# Nanobody substitutions at a helical site on a DUF4296 protein

The site on this DUF4296 domain-containing protein from Ignavibacteria mixes aliphatic and aromatic side chains with polar and acidic ones. A binder has to cover the nonpolar surface without stranding the polar groups beside it. All structures and binding effects described here were computed, not measured.

Target: MNRFSFKFLFPLLMITSYILSSCSEEEVIPEENFIHIYVDLMIAQDTTRVNPLPLDSLKEIVFTKHNITSELYDKTIAKYNSLPEAWEEFFEKAIAYLEELKTKKD

Starting nanobody: QVQLVESGGGLVQAGGSLRLSCAASGYTSGLVDMGWYRQAPGKERELVAGIRILTGKTYYADSVKGRFTISRDNAKNTVYLQMNSLKPEDTAVYYCAARRDPLSTSYYWGQGTQVTVSS

Predicted starting complex, target first:
Amino acid sequence: MNRFSFKFLFPLLMITSYILSSCSEEEVIPEENFIHIYVDLMIAQDTTRVNPLPLDSLKEIVFTKHNITSELYDKTIAKYNSLPEAWEEFFEKAIAYLEELKTKKD
Amino acid sequence: QVQLVESGGGLVQAGGSLRLSCAASGYTSGLVDMGWYRQAPGKERELVAGIRILTGKTYYADSVKGRFTISRDNAKNTVYLQMNSLKPEDTAVYYCAARRDPLSTSYYWGQGTQVTVSS
């Protein structure tokens, strides 16, 4: 009985420790959140009648909504720029998310 | 990573028309928009027109609204600028531009094409 409890408890503690360590050391926006941020930025730019859009105002609105910093955003952009296949996969998901938003509005 | 090639520039009389083309190649997935900037001698490079890749939304500088039309051929990764009712003040080097980050002004640039409008 003690061997079962210890065996199950040890793997759970290792998984929990790994998750907490990953959260505390994140240097980029998680992909799902970044998809939402990117699509929000595109929609905001597409719905304004002002050209060029005041980028500082747009950034403030979207970054406040998603509770992210410019530094975190810039690091995330840099990561995707370093991995061209990551951009391709990302845009497939962003298109799917945008189409989902259109369907909900209809 | 992205290569932009302009064509269609030249000399035209005031009131005339030109059509510019910009073909994109390389890693074209993930571009936010494509468009056109211009730079006249002694002036800063300025926005002319652009198109959002994800949505197809177009946008224009006030100075060209109603005279210029941007369009895109999705199959060829090519954008066009139809320039009508040209004026001498439209004389500039026209650059194709594309960007990947919606909050960045870091653009991929073409080599430029000269448009000259004589009075």

Residues are numbered sequentially along each chain, not by an antibody scheme. Each candidate was built from, and compared with, the working design, the best one up to that point.

## L103D

With L103D in CDR3, the nanobody was less likely to bind, by the model. The leucine had rested against target L41, K59, F63 and Y73, whereas the aspartate candidate could not be placed reliably. Burying a charge in this largely nonpolar patch was probably costly.

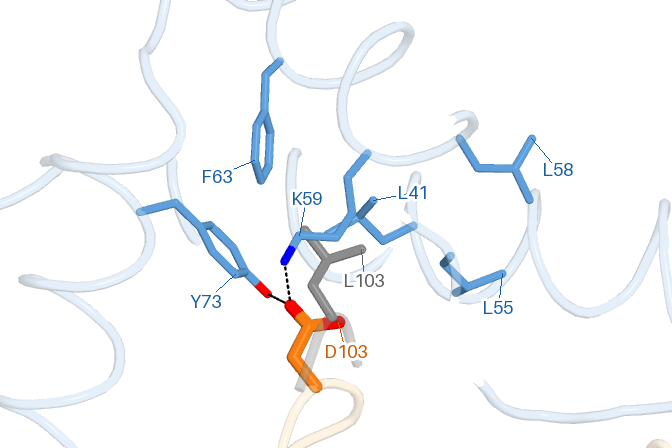
L103D beside target L41, K59, F63 and Y73, with the old side chain gray, the new one orange and target residues blue. Here and below, any dashes link polar atoms that lie close in one sampled model; a bond that most other predictions lack is treated as absent in the text.

## Y59G

Predicted binding was weaker with Y59G in CDR2. The tyrosine had made no consistent target contact, so contacts do not explain why the candidate lacked a dependable binding position. Glycine may have loosened the nanobody's own structure.

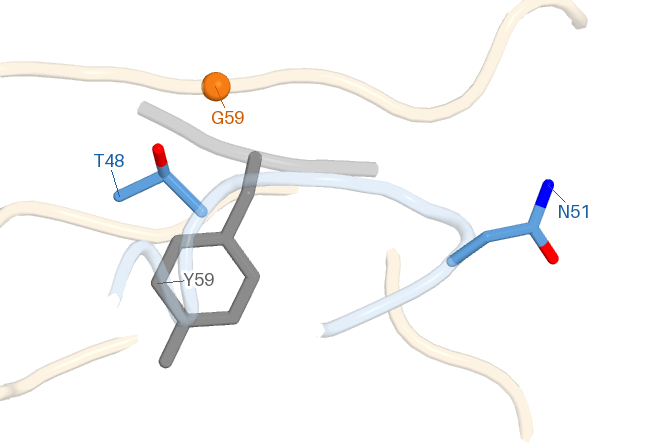
Y59G with target T48 and N51.

## Y27F

Y27F in CDR1 left predicted affinity about the same and was not kept. The tyrosine had leaned on target P84, while the phenylalanine only grazed target E88. Neither that contact nor the hydroxyl appeared essential.

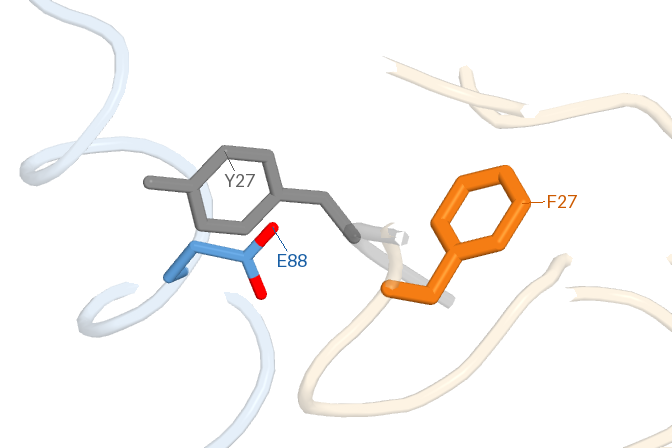
Y27F near target E88, with the old binder overlaid on the new pose.

## T55N

The CDR2 substitution T55N was expected to reduce affinity. The threonine had touched target D46 and hydrogen-bonded to it, and with asparagine the model found no convincing arrangement. Asparagine can also donate hydrogen bonds, so the shape of threonine may have mattered.

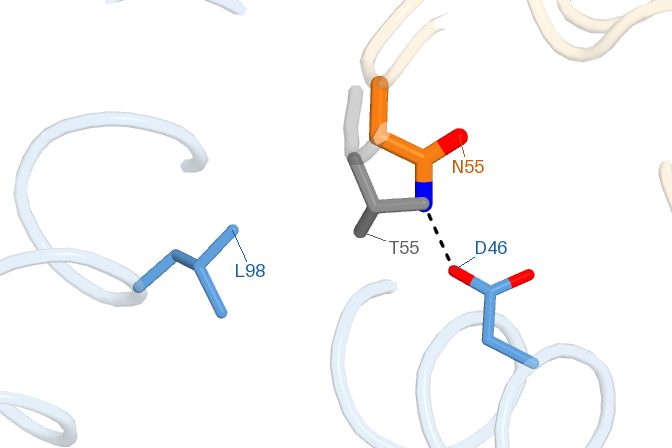
T55N with target D46 and L98.

## V32W

Predicted affinity increased greatly with V32W in CDR1, and this candidate became the working design. Valine had reached only target M42, but tryptophan spread across target Y38, L41 and M42 and hydrogen-bonded to Q45. Binder T55 also met target M42, while binder R99 and P102 lost their hydrogen bonds to target Q45. The large ring probably filled space that valine had left open.

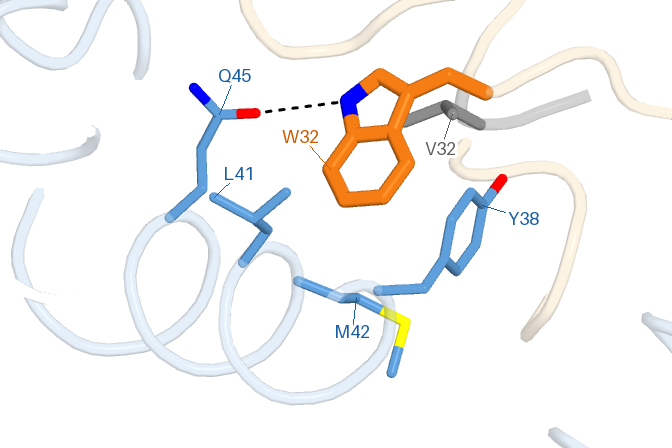
V32W with target Y38, L41, M42 and Q45.

## T105Y

T105Y in CDR3 was expected to enhance affinity and was carried forward with W32. Threonine had only brushed target L55, whereas tyrosine lay against it. Binder L103 gained contact with target L55 and V62, although binder W32 lost its hydrogen bond to target Q45. The longer aromatic side chain plausibly extended the nonpolar contact around CDR3.

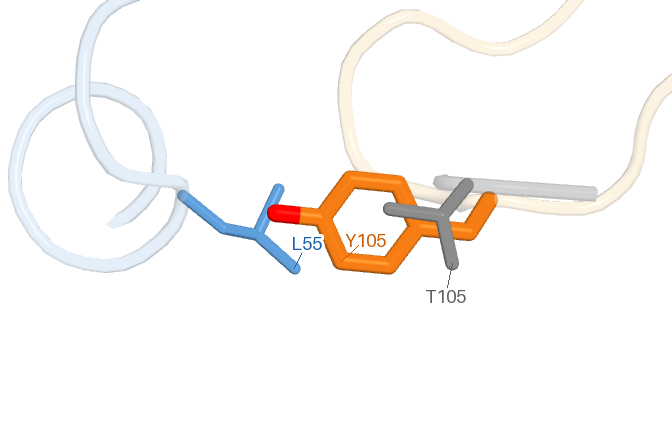
T105Y beside target L55.

## L103F and Y105R

Together, L103F and Y105R in CDR3 gave weaker predicted binding. Phenylalanine kept most of the leucine's partners, exchanging target V62 for L41, but arginine lost the tyrosine's hold on target L55. New contacts elsewhere, including binder I53 with target F91, evidently did not compensate. This candidate alone could not apportion the loss between the substitutions.

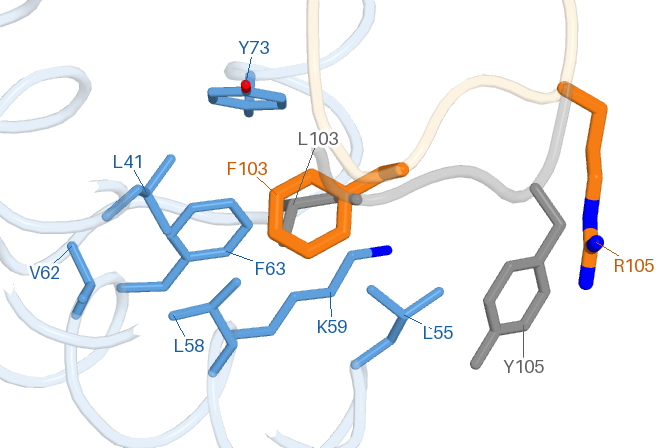
L103F and Y105R with target L55, K59, V62, F63 and Y73.

## G30S

The candidate carrying G30S in CDR1 was expected to be a weaker binder. Glycine had skimmed target Y38, W87 and F91, and serine pressed against W87, E88 and F91. Meanwhile, binder L103 lost target L55 and V62. Even a small side chain here may have shifted how the nanobody sat.

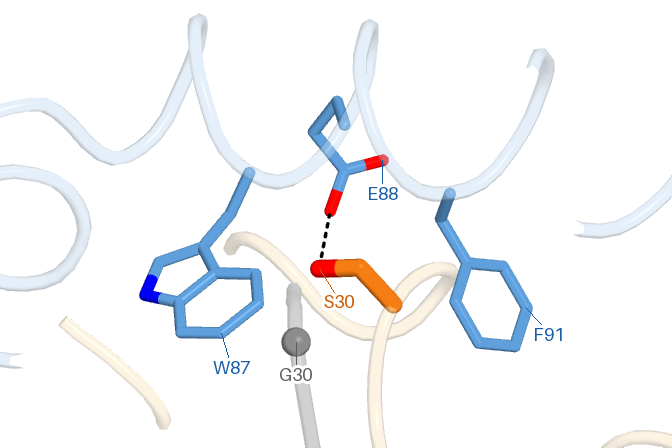
G30S with target W87, E88 and F91.

## S29R

S29R in CDR1 made little difference to predicted affinity and was not retained. Serine had lightly touched target W87 and E88, while arginine lay along E88 and formed a salt bridge with E92. The cost of removing water and fixing a flexible side chain may have offset the attraction.

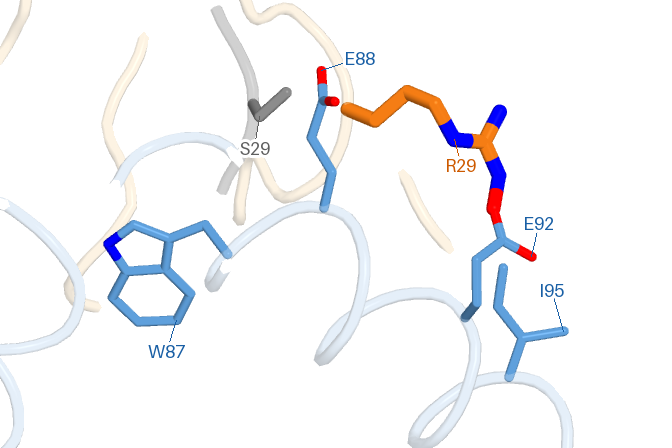
S29R with target W87, E88, E92 and I95.

## I53F

Predicted affinity decreased with I53F in CDR2. Isoleucine had made marginal contact with target F91, and phenylalanine found no lasting partner. So small a contact change does not readily explain the result.

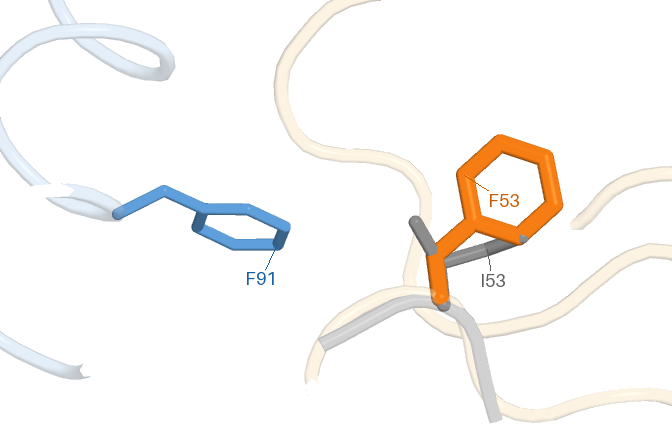
I53F near target F91.

## Y105V

Y105V in CDR3 made predicted binding much weaker. Valine did not maintain the tyrosine's contact with target L55, and binder L103 lost target V62, while binder W32 and R52 gained hydrogen bonds to target Q45. Threonine and valine are both short, so reach seemed important here, although the arginine candidate suggested that length alone did not secure the contact.

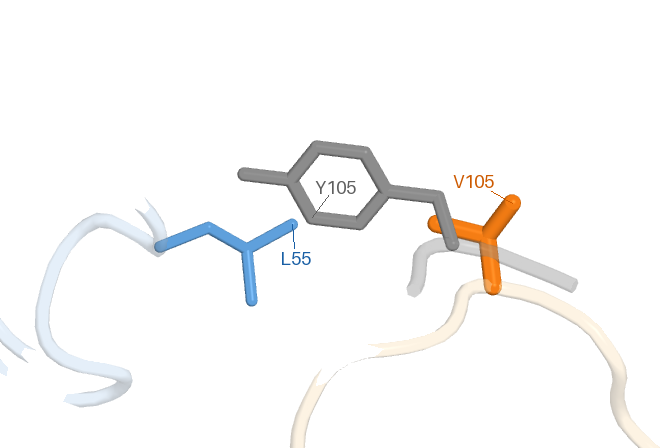
Y105V beside target L55.

## L103F

On its own, L103F in CDR3 was expected to reduce affinity sharply. Leucine had fitted among target L55, L58, K59, V62, F63 and Y73. Phenylalanine gained L41 but lost L58, V62 and F63, suggesting that a flat ring suited this patch poorly. Since the earlier pairing with Y105R had suffered less, the effects did not appear simply additive.

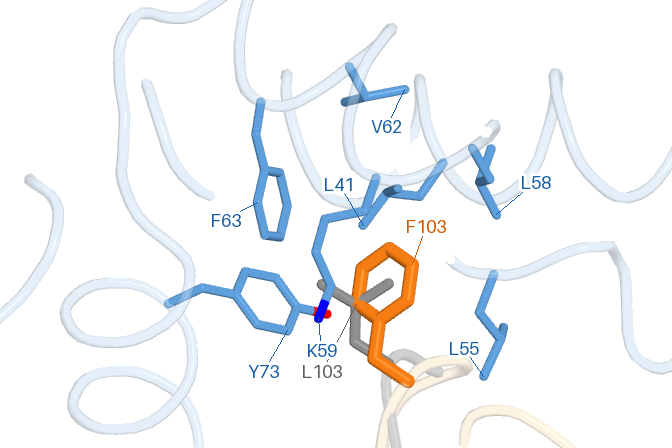
L103F with target L41, L55, L58, K59, V62, F63 and Y73.

## Y27F

In the design carrying W32 and Y105, the CDR1 substitution Y27F again left predicted binding essentially unchanged and was set aside. Tyrosine had touched target P84 and hydrogen-bonded to the backbone of L83. Phenylalanine gave up that bond but contacted target N81, P84 and W87, which may have balanced the loss.

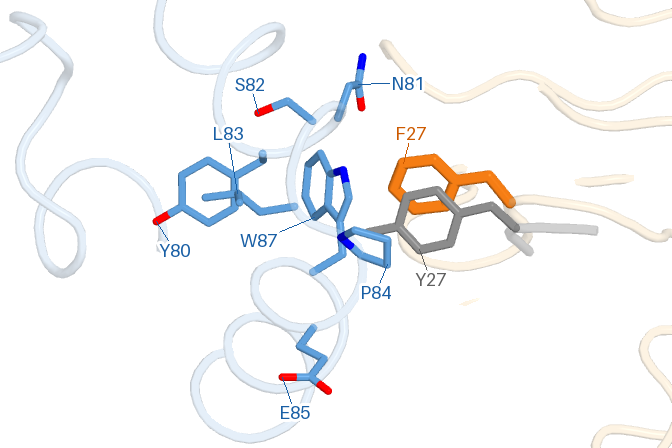
Y27F with target N81, L83, P84 and W87.

## L31F and W32F

With L31F and W32F in CDR1, the nanobody was more likely to bind, by the model, and both entered the working design. Binder residue 31 grazed target Y38 and F91 before and after. Binder F32 kept the tryptophan's contacts with target Y38, M42 and Q45 but released L41.

Binder P102 now met target Y38 and L41, and binder L54 reached target L98, while binder L103 lost target L55 and V62. The smaller ring may have made room for the proline, but neither substitution was tested alone, so neither could be credited.

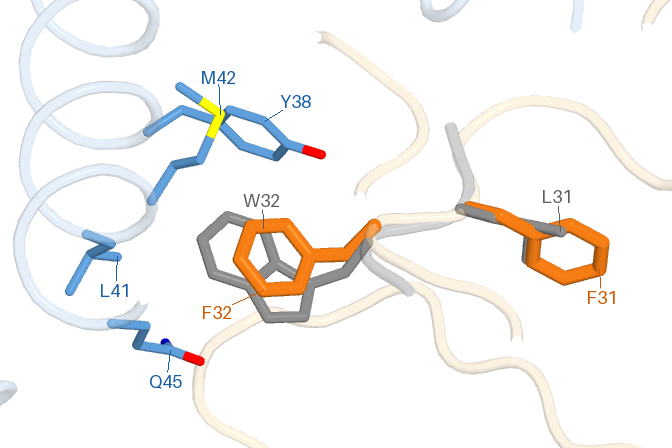
L31F and W32F with target Y38, L41, M42 and Q45.

## L54Q

The L54Q candidate, altered in CDR2, was expected to be a far weaker binder. Leucine had nestled among target M42, F91, A94, I95 and L98, of which glutamine retained only M42 and I95. Binder Y27 also lost its links to target Y80 and N81. A polar amide was probably a poor match for this hydrophobic surface.

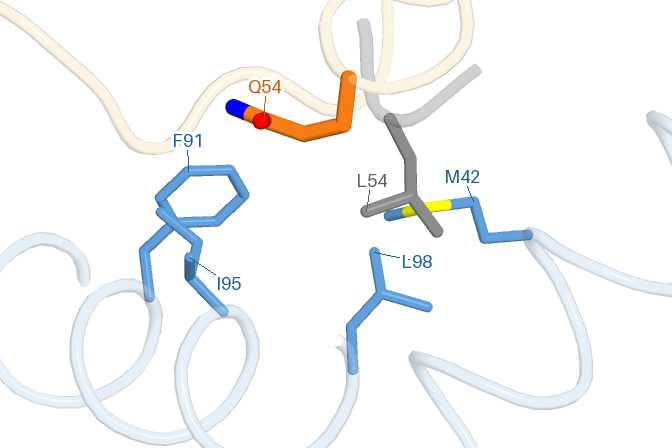
L54Q with target M42, F91, I95 and L98, with the old binder overlaid on the new pose.

## K57R

Predicted affinity held roughly steady with K57R in CDR2, so lysine stayed. Both residues contacted target D46, although only lysine hydrogen-bonded to its backbone. Keeping a positive charge near the aspartate may have been sufficient.

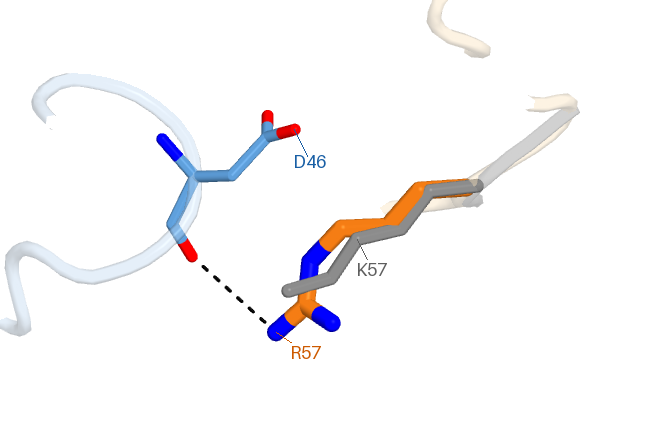
K57R beside target D46.

## G30S

Alongside F31 and F32, G30S in CDR1 again decreased predicted affinity. Serine turned the glycine's faint contacts with target W87 and F91 into firmer ones, but binder Y27 lost target Y80 and N81, and binder L54 lost target A94. In both backgrounds, closer local contact came with losses elsewhere, suggesting that the loop needed the small size or backbone freedom of glycine.

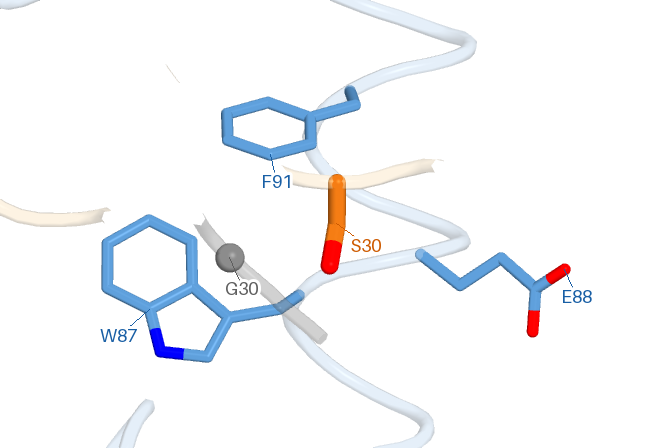
G30S with target W87, E88 and F91.

## Final design

The best design carried L31F, V32F and T105Y relative to the start. Its predicted binding was far stronger, and its interface was modelled with confidence.

Final nanobody: QVQLVESGGGLVQAGGSLRLSCAASGYTSGFFDMGWYRQAPGKERELVAGIRILTGKTYYADSVKGRFTISRDNAKNTVYLQMNSLKPEDTAVYYCAARRDPLSYSYYWGQGTQVTVSS

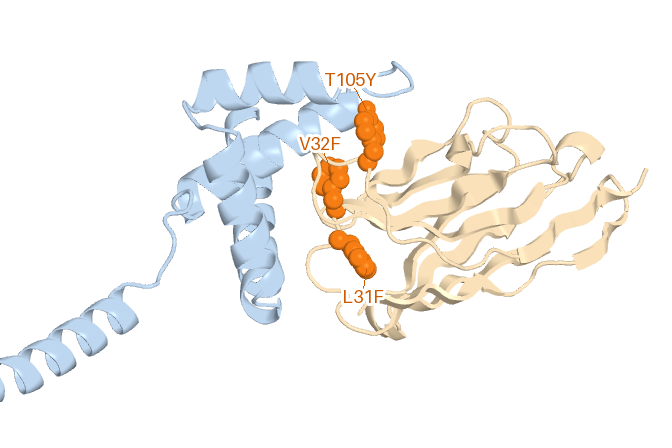
The final complex, with the target pale blue, the binder pale orange and side chains that differ from the start as orange spheres.

## What the target wants from a binder

The predictions favored well-fitted hydrophobic side chains at the main contacts. An aromatic residue at binder position 32 covered target Y38, M42 and Q45, with phenylalanine at both 31 and 32 the best combination tried. Binder L54 occupied the surface around target M42, F91 and I95, binder L103 sat against target L41, K59, F63 and Y73, and binder Y105 reached target L55.

Polar contacts accompanied this core. Binder R52 and K57 engaged target D46, binder R99 and the P102 backbone hydrogen-bonded to target Q45, and binder D101 bonded to target Y73. Of these binder positions, only 57 was varied, and it accepted arginine. Phenylalanine at binder position 27 and arginine at 29 were likewise tolerated without predicted gain.

The predictions disfavored glutamine at binder position 54, aspartate or phenylalanine at 103, and short side chains at 105. They also favored retaining binder G30, I53, T55 and Y59 over the replacements tried. Added hydrogen bonds or salt bridges did not reliably raise predicted affinity, and the largest predicted losses all came with a poorer hydrophobic fit.